# Minibinder substitutions against an Actinomycetota transcriptional repressor

The target is a transcriptional repressor from Actinomycetota.

Target sequence: MPTSDQPSTLAVGPSTAAAVLPAMAARDLRLTRHRSAILAVLDGADRPLTTDEIVERSGVPTSTAYRNLAELVDAGVVARVAAAGGDRHELAEPYSASRHHHHLVCVDCGVVTDFEPSRELERLIDREVAALLADHGFEPTEHLFDVRGRCRDCQTR

Starting binder: DILDRFNSERDLLYLLYPLYNFEFYFIDDDDDDGGGGSFASDAEAERYRAYFARLAKKARRRLRRLRRRRRR

Modelled complex:
């Protein structure tokens, strides 16, 4: 049972693979080795990652990473988060392990972190979003709640 | 649980189709010289196959329960 840390074992886990397959199939996208590696990196990350970070961790060539990330975003499998210093990427909410992806975005340095609002606030947001079908004939599929500001490091400079 | 996100008959059918046809979606089409697999090893391939088979069985059970409850 060698516990391999070799790059060749980087592959998205079966549960995440099963979750994304319907969306990928809808766009005729295959779960190639490169896409599997990208998704594995994003699934294991604790924050949204730049393309350079994805390249470094996945071993996927840079041009391939840009192309595949664009396709995965278009398919709704990956979410793009705009920030200083370039876009970050993460698994879209339906495929993430737990929660709505809410972000704190530093306008100065571009660092993006996940945060979890109070349960009470999440329930209020969910109620208002759910009413959109009745009130506007609009079927919501997701919502985004990001806060832009300055991180601790940028505040002390 | 993944099935918590698939709560309607439509959602369960959208899950089942790619699970039953998963090999079609795991072919490397970017760099392939004619049908090499996208799996790093036979063990990896079997792990996906086993998981997908179990999930498909659970999804079918849930679909049957939903159909039994529907009247119209």
């Amino acid at each position: 049972m060698p516990t391999s840390d070799q790059p060749s074992t980087l592959a998205v886990g079966p549960s995440t693979a099963a979750a994304v397959l319907p969306a990928m199939a809808a766009r005729d996208l295959r779960l190639t080795r490169h896409r599997s590696a990208i998704l594995a990196v994003l699934d294991g990350a604790d924050r949204p990652l730049t393309t350079d970070e994805i390249v470094e961790r996945s071993g996927v060539p840079t041009s391939t990473a840009y192309r595949n990330l664009a396709e995965l975003v278009d398919a709704g499998v990956v979410a793009r988060v705009a920030a200083a210093g370039g876009d970050r990427h993460e698994l879209a909410e339906p495929y993430s392990a737990s929660r709505h992806h809410h972000h704190l975005v530093c306008v100065d340095c571009g660092v993006v972190t996940d945060f979890e609002p109070s349960r009470e606030l999440e329930r209020l947001i969910d109620r208002e979003v759910a009413a959109l079908l009745a009130d506007h004939g609009f079927e919501p599929t997701e919502h985004l709640f990001d806060v832009r500001g300055r991180c601790r490091d940028c505040q002390t400079r | 649980d993944i099935l918590d996100r698939f709560n309607s008959e439509r959602d369960l059918l959208y899950l089942l189709y790619p699970l039953y046809n998963f090999e079609f979606y795991f072919i490397d089409d970017d760099d392939d010289d004619g049908g090499g697999g996208s799996f790093a090893s036979d063990a990896e391939a079997e792990r996906y196959r086993a998981y997908f088979a179990r999930l498909a069985k659970k999804a079918r059970r849930r679909l049957r329960r939903l159909r039994r409850r529907r009247r119209r």

All structures and binding effects here are computed predictions, not measurements.

## 1. Y25D+L55R

Binder Tyr25 rests against target Leu21 and Ala25 and forms a backbone hydrogen bond with target Leu31, while binder Leu55 grazes target Ala18. The mutant is predicted to destabilize the complex severely, leaving no reliable binding mode. Aspartate probably suits that nonpolar patch poorly, though L55R could also contribute. The starting design remains the running best.

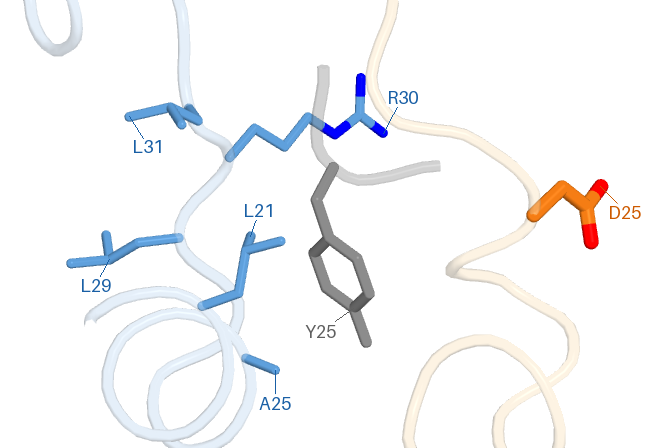
Y25D on the earlier pose near target Leu21, Ala25 and Leu31, with the old side chain gray, the new one orange and target residues blue. The close-ups each come from a single predicted structure, whose polar contacts are dashed; a bond that most other predictions lack is treated as absent in the text.

## 2. L15F+Y51D

Binder Leu15 brushes target Ala18 and Pro22, and binder Tyr51 lies against target Pro14 and Ser15. Strong destabilization is predicted, with no dependable placement of the binder. Replacing a ring beside proline with a charge plausibly costs packing, but Phe15 may also crowd its neighbors.

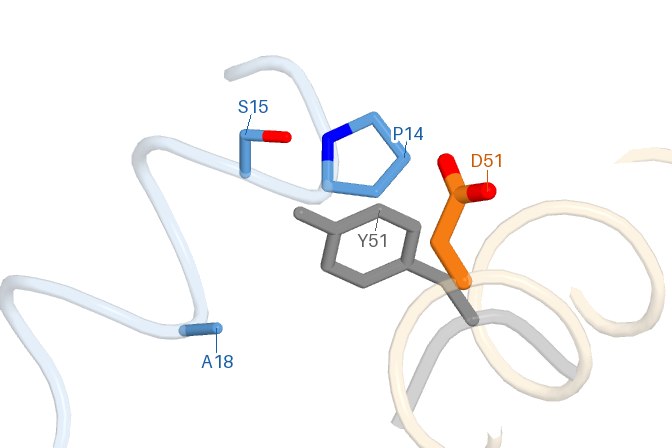
Y51D beside target Pro14, Ser15 and Ala18.

## 3. F24W+L55N

Binder Phe24 and Leu55 make only glancing contact, with target Arg30 and Ala18 respectively. The pair is predicted to destabilize the complex greatly, and no credible pose emerges. Such light contacts don't explain the result; an effect on the binder's own fold is possible.

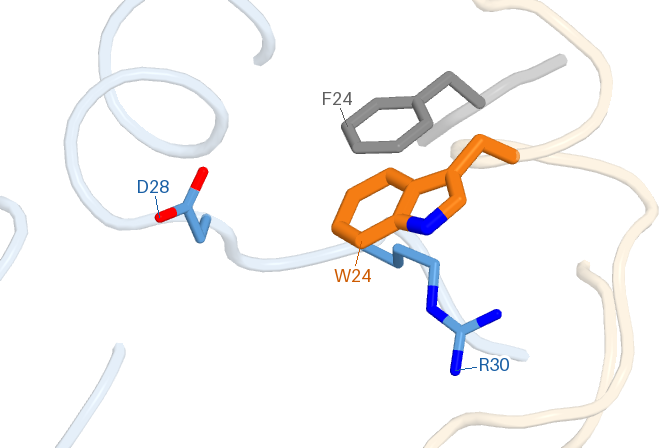
F24W near target Asp28 and Arg30.

## 4. E44K+L55G

Binder Glu44 forms a salt bridge with target Arg33, and binder Leu55 sits at the edge of target Ala18. This mutant is predicted to be heavily destabilizing and cannot be placed with confidence. Lysine may repel Arg33, and glycine may loosen the binder's second helix. Every Leu55 replacement has come with another substitution, so its role is unresolved.

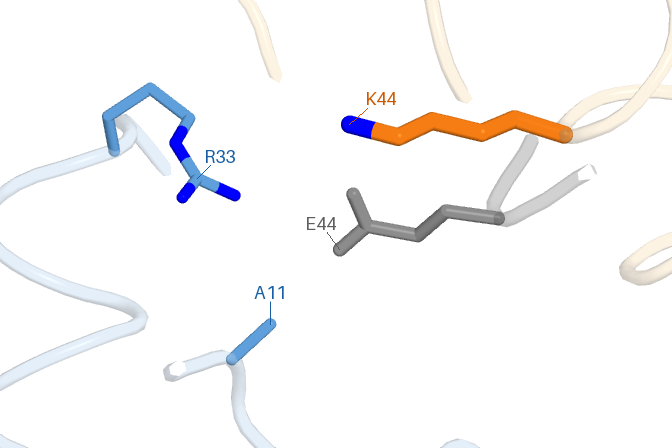
E44K on the earlier pose, with target Ala11 and Arg33.

## 5. R5I+F26I+D32P+Y51F

Binder Arg5 touches target Pro94 and hydrogen-bonds to its backbone. Binder Phe26 meets target Leu31, Tyr51 covers target Pro14 and Ser15, and Asp32 has no lasting target partner. Together the substitutions are predicted to stabilize the complex, and the mutant becomes the running best.

Ile26 reaches target Leu21 as well as Leu31, and Phe51 keeps the tyrosine's contacts. Ile5 skims target Ala19 and Pro94, and Pro32 skims target Arg67, which gains a salt bridge from binder Asp33. Binder Phe6 and Phe52 add contacts with target Ala19 and Pro14, while Tyr25, Ser38 and Arg47 give up some of theirs. Better nonpolar coverage may explain the gain, but no single substitution can be credited.

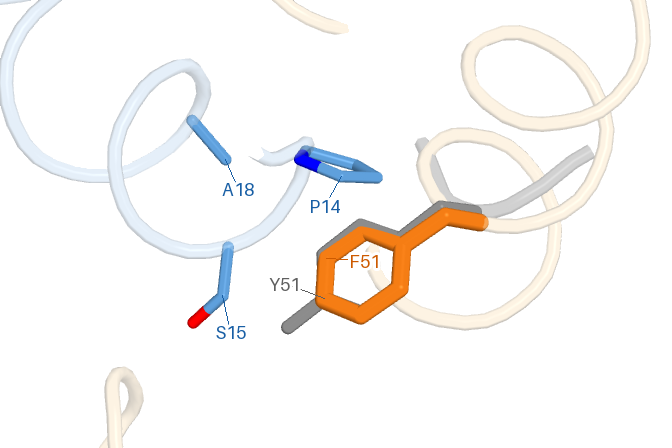
Y51F beside target Pro14, Ser15 and Ala18.

## 6. I2F+A40I+F51Q+F52P

Binder Ile2 contacts target Ala18 and Ala19, and binder Ala40 grazes target Arg33. Binder Phe51 and Phe52 together cover target Pro14, Ser15, Ala18 and Leu21. The prediction is a large destabilization, with no trustworthy docked arrangement. Losing both rings while putting proline into a helix is the likeliest cause, though the other substitutions are not cleared.

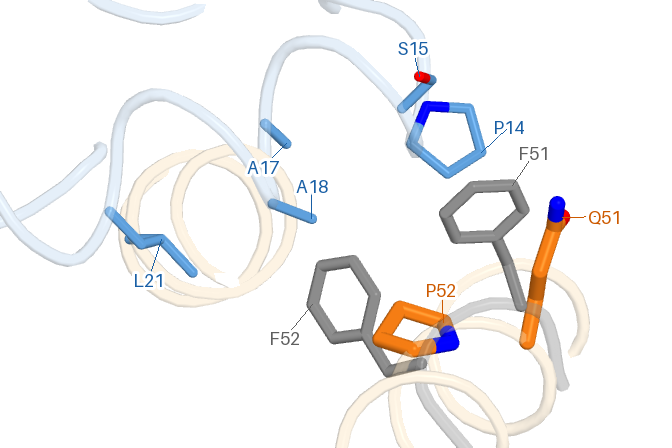
F52P+F51Q on the earlier pose, with target Pro14, Ser15, Ala18 and Leu21.

## 7. I27P+A40L

Binder Ile27 leans on target Arg30, and binder Ala40 is just within reach of target Arg33. These changes are predicted to destabilize the complex sharply. The binder repositions, Pro27 holds no contact, and Leu40 only brushes target Ala11. Binder Phe39 gains target Arg33 and Ser36, but binder Tyr25 loses target Ala25 and its backbone bond to Leu31. Proline, rigid and lacking an amide hydrogen, may disrupt this backbone pairing.

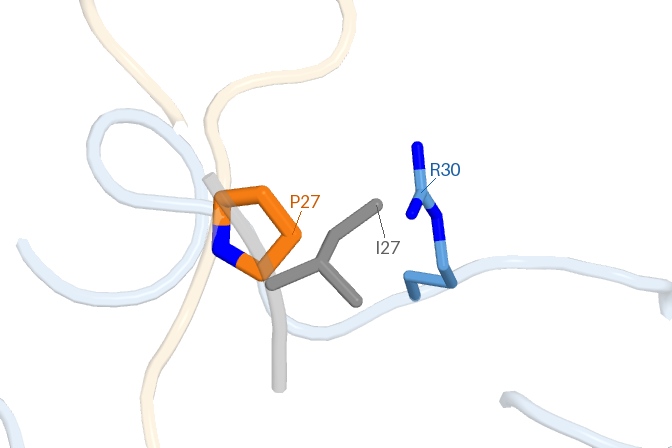
I27P beside target Arg30.

## 8. Y25R+G34A

Binder Tyr25 contacts target Ala25 and pairs with the backbone of Leu31; binder Gly34 has no regular target contact. The complex is predicted to be far less stable, and the binder's position becomes uncertain. Mutants with either charge at position 25 now fare badly, suggesting a need for the ring, though alanine could also restrict the glycine-rich loop.

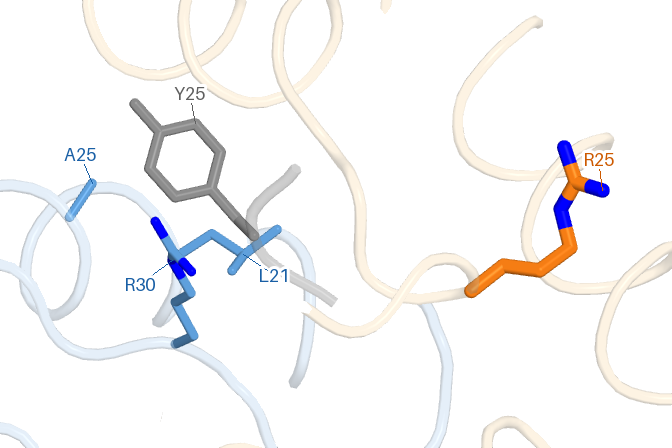
Y25R on the earlier pose, with target Leu21, Ala25 and Arg30.

## 9. I26V+D31E

Binder Ile26 sits against target Leu21 and Leu31, while binder Asp31 lightly touches target His34. The mutant is predicted to destabilize the complex. Neither new side chain keeps a consistent contact, and both the binder Tyr25 backbone bond to target Leu31 and the salt bridge to target Arg67 disappear. Binder Phe22 and Tyr25 pick up target Leu21 and Arg30, respectively. The loop seems to sit less well, but either substitution could be responsible.

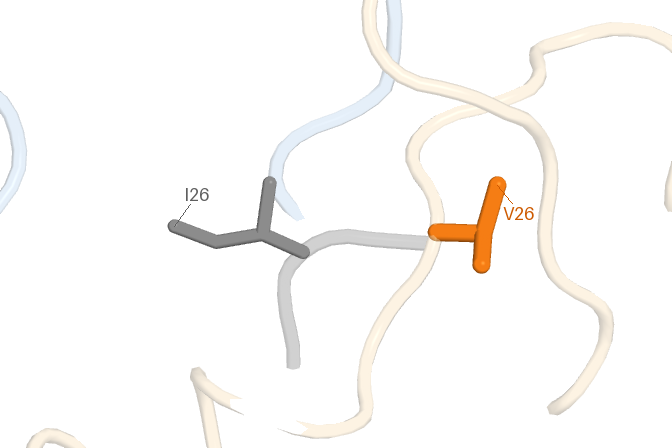
I26V, with the earlier binder laid onto the mutant's pose.

## 10. D33N+F51S

Binder Asp33 is salt-bridged to target Arg67, and binder Phe51 lies over target Pro14 and Ser15. Predicted stability falls steeply. Asn33 has no lasting partner, and Ser51 retains Pro14 but loses Ser15. Serine offers much less surface than a ring, which probably matters, although the charge pair is removed at the same time.

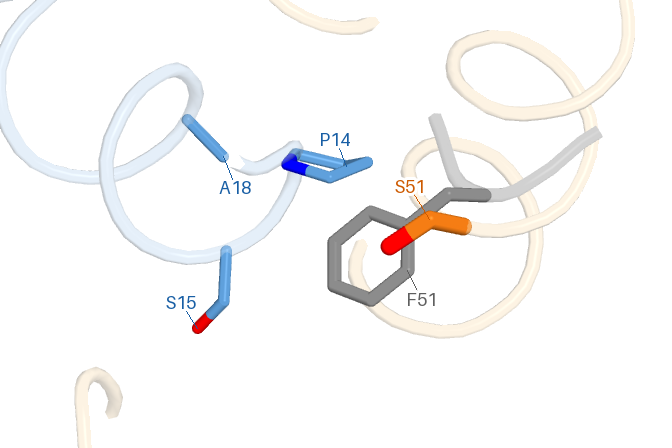
F51S beside target Pro14, Ser15 and Ala18.

## 11. A40L+E44Q

In the running best, binder Ala40 grazes target Arg33, and binder Glu44 now only grazes target Ala11. The pair is predicted to stabilize the complex and is carried forward.

Leu40 and Gln44 both touch Ala11 lightly, so the gain may be indirect: binder Phe39 settles against target Thr32 and Arg33, and binder Leu15 against target Pro22. The salt bridge to target Arg67 is lost and so appears dispensable. Since A40L is accepted here, I27P looks the likelier problem in mutant 7.

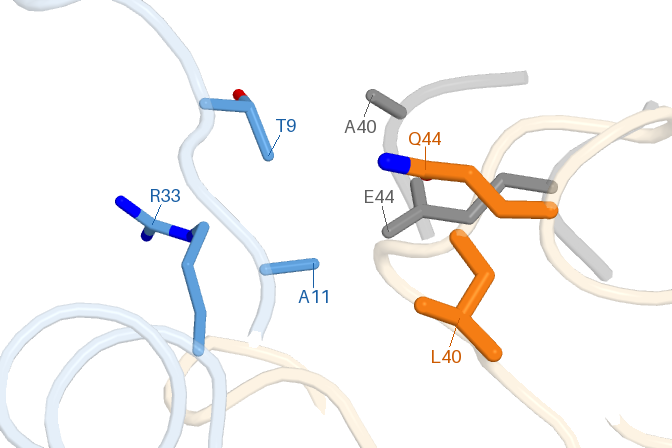
A40L+E44Q near target Thr9, Ala11 and Arg33.

## 12. I5V+L15I+D29A+L40Q

Binder Ile5, Leu15 and Leu40 meet target Pro94, Pro22 and, faintly, Ala11, respectively. Binder Asp29 hydrogen-bonds to target Thr32 and His34. A major destabilization is predicted, and no convincing pose remains. Alanine cannot make those side-chain hydrogen bonds, and the other changes trim or reshape nonpolar surface, so several losses may add up.

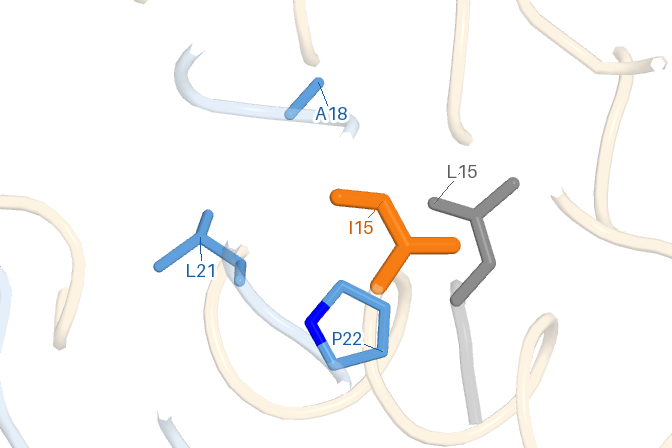
L15I near target Ala18, Leu21 and Pro22.

## 13. F6P+I27M

Binder Phe6 spans target Ala19 and Pro22, and binder Ile27 rests on target Arg30. This combination is predicted to destabilize the complex. Met27 keeps Arg30, but Pro6 makes no stable contact. Binder Leu3 moves onto target Ala18 and Ala19, while binder Ile5 and Leu15 lose target Pro94 and Pro22. The rearranged N-terminus points toward F6P, without isolating it.

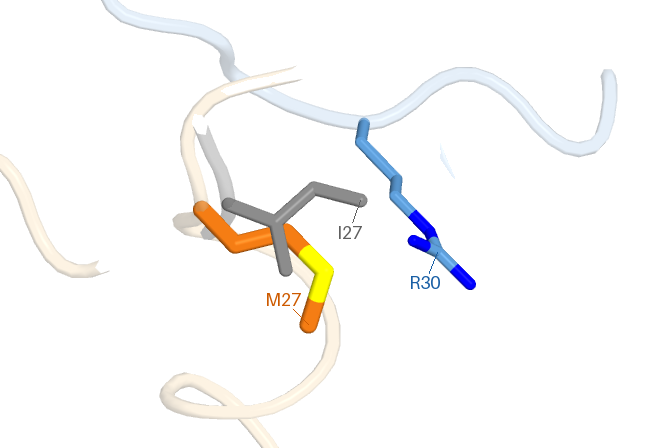
I27M beside target Arg30.

## 14. I27L+D28N+D29N+D30S

Binder Ile27 contacts target Arg30. Binder Asp28 and Asp30 form salt bridges with target Arg33, and binder Asp29 hydrogen-bonds to target Thr32 and His34. The mutant is predicted to make the complex less stable.

Leu27 and Ser30 come away from the target, and Asn28 only brushes Arg30. Asn29 contacts Arg30 and Thr32 and bonds to the backbone of target Leu31. Elsewhere, binder Tyr14 gains target Pro22, while binder Phe6 and Leu15 lose contacts. Neutralizing an acidic loop beside arginines is a plausible cost, as is reshaping position 27.

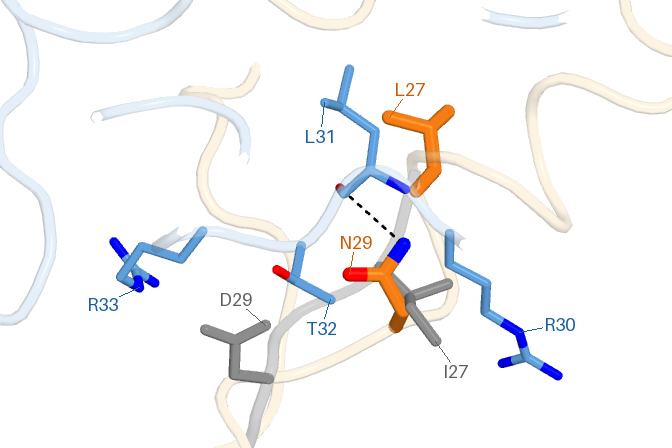
D29N+I27L with target Arg30, Leu31, Thr32 and Arg33, the earlier binder laid onto the mutant's pose.

## 15. I26L+F51P

Binder Ile26 touches target Leu21 and Leu31, and binder Phe51 covers target Pro14 and Ser15. The substitutions are predicted to destabilize the complex strongly. Leu26 keeps only Leu31, and Pro51 only Pro14. The binder moves, pulling its Ile2 and Phe6 off the target helix. Proline probably distorts the binder's second helix besides removing a ring, though I26L may share the blame.

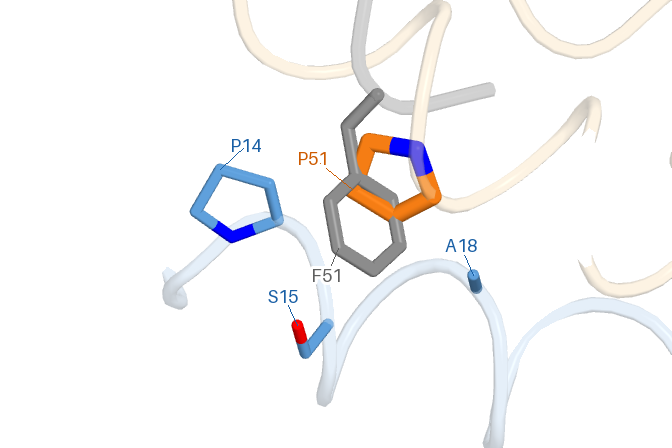
F51P beside target Pro14, Ser15 and Ala18.

## 16. I2V+I27V

Binder Ile2 now rests against target Ser15, and binder Ile27 against target Arg30. Shortening both is predicted to stabilize the complex, giving a new running best.

Val2 contacts target Ala19 as well as Ser15. Val27 keeps Arg30 and adds a backbone hydrogen bond with target Leu31. Valine is compact and beta-branched, favoring an extended backbone, which may help this pairing more than the proline, methionine or leucine tried there. The two contributions cannot be separated.

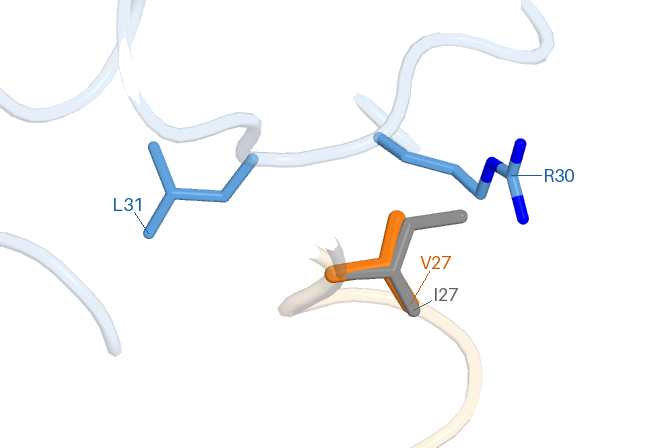
I27V with target Arg30 and Leu31.

## 17. P18V+E46A

Binder Pro18 sits against target Leu21 and Pro22, while binder Glu46 has no persistent target contact. Predicted stability is essentially unchanged, so the running best stays. Val18 keeps only Leu21, and Ala46 remains out of contact. Binder Leu19 and Tyr25 lose some packing, while binder Val2, Ile5 and Tyr14 gain some along the same target helix, perhaps balancing out.

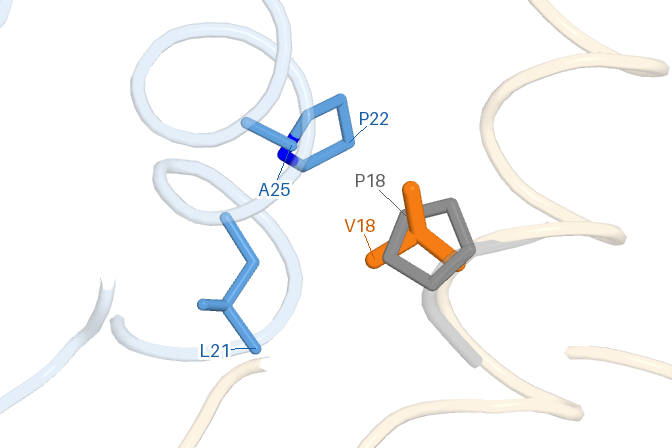
P18V near target Leu21, Pro22 and Ala25.

## 18. I26V+R47E

Binder Ile26 contacts target Leu31, and binder Arg47 just reaches target Pro14. The mutant is predicted to leave stability about the same and is not carried forward. Val26 keeps Leu31 and Glu47 rests against Pro14, although binder Tyr25 loses target Leu21. Valine therefore seems tolerable here, so the loss in mutant 9 may reflect D31E or the different background.

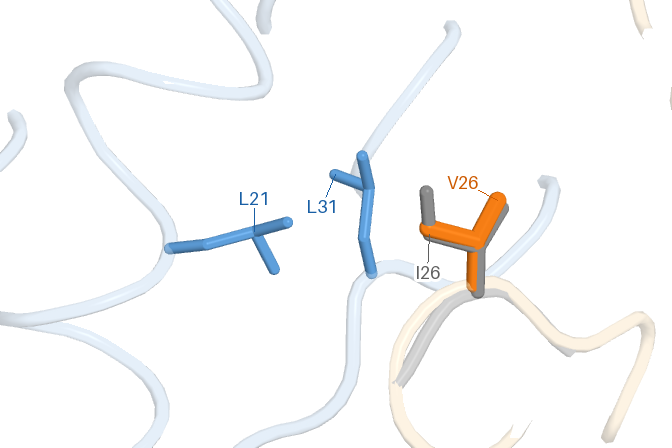
I26V with target Leu21 and Leu31.

## 19. F6I+D29S

Binder Phe6 covers target Ala19 and Pro22, and binder Asp29 now only skims target Thr32. The pair is predicted to destabilize the complex. Ile6 keeps both partners, and Ser29 brushes target Arg30 and Thr32. The acidic loop gains backbone bonds to target Arg30 and Arg33, but binder Pro18, Leu19 and Tyr25 lose packing along the target helix. The ring may help seat these neighbors, though D29S could also shift them.

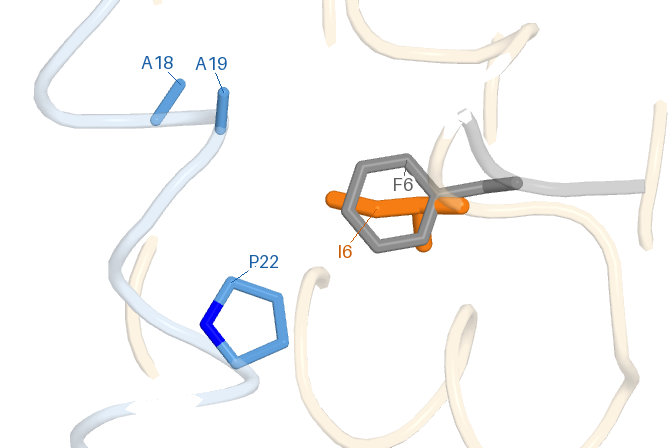
F6I near target Ala18, Ala19 and Pro22.

## The best design and what the target wants

Mutant 16 is the best overall, carrying I2V+R5I+F26I+I27V+D32P+A40L+E44Q+Y51F. It is predicted to form a far more stable complex than the starting design, with a confidently modelled interface.

Final binder: DVLDIFNSERDLLYLLYPLYNFEFYIVDDDDPDGGGGSFLSDAQAERYRAFFARLAKKARRRLRRLRRRRRR

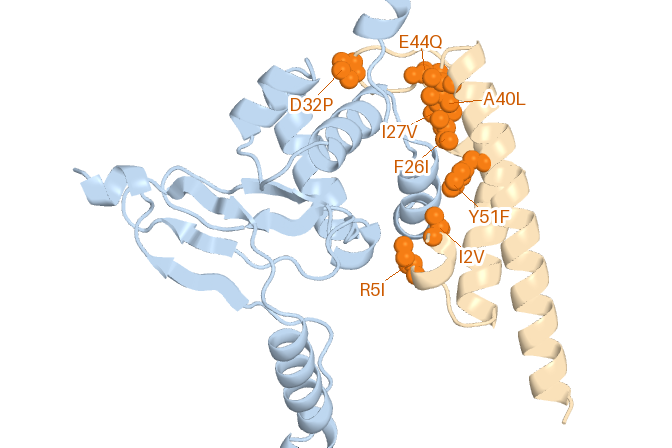
The final complex, with the target pale blue, the binder pale orange and side chains that differ from the start as orange spheres.

Because substitutions always came in groups, these preferences are inferences. The predictions favor broad nonpolar coverage of the target helix from Pro14 to Ala25. Aromatic rings at binder positions 6, 25, 51 and 52 supply much of it, supported by Val2, Leu15, Pro18 and Leu19. Binder Tyr48 adds packing and a hydrogen bond to the backbone of target Val12, while Ile5 reaches target Pro94 and Tyr95.

At the target's Arg30 to Arg33 loop, the predictions favor backbone pairing with Leu31 through binder positions 25 and 27, with isoleucine or valine at 26 and valine at 27. Target Arg33 is best served by a nearby acid, binder Asp28, together with the ring of binder Phe39. Leucine at 40 and neutral glutamine at 44 suit the edge near target Ala11, and binder positions 18, 46 and 47 show some tolerance.

The predictions disfavor charge at binder position 25, losing the ring at 6 or 51, proline at 6, 27, 51 or 52, and stripping the acidic loop of its charge. Replacing Leu55 also calls for caution, despite its slight contact with the target.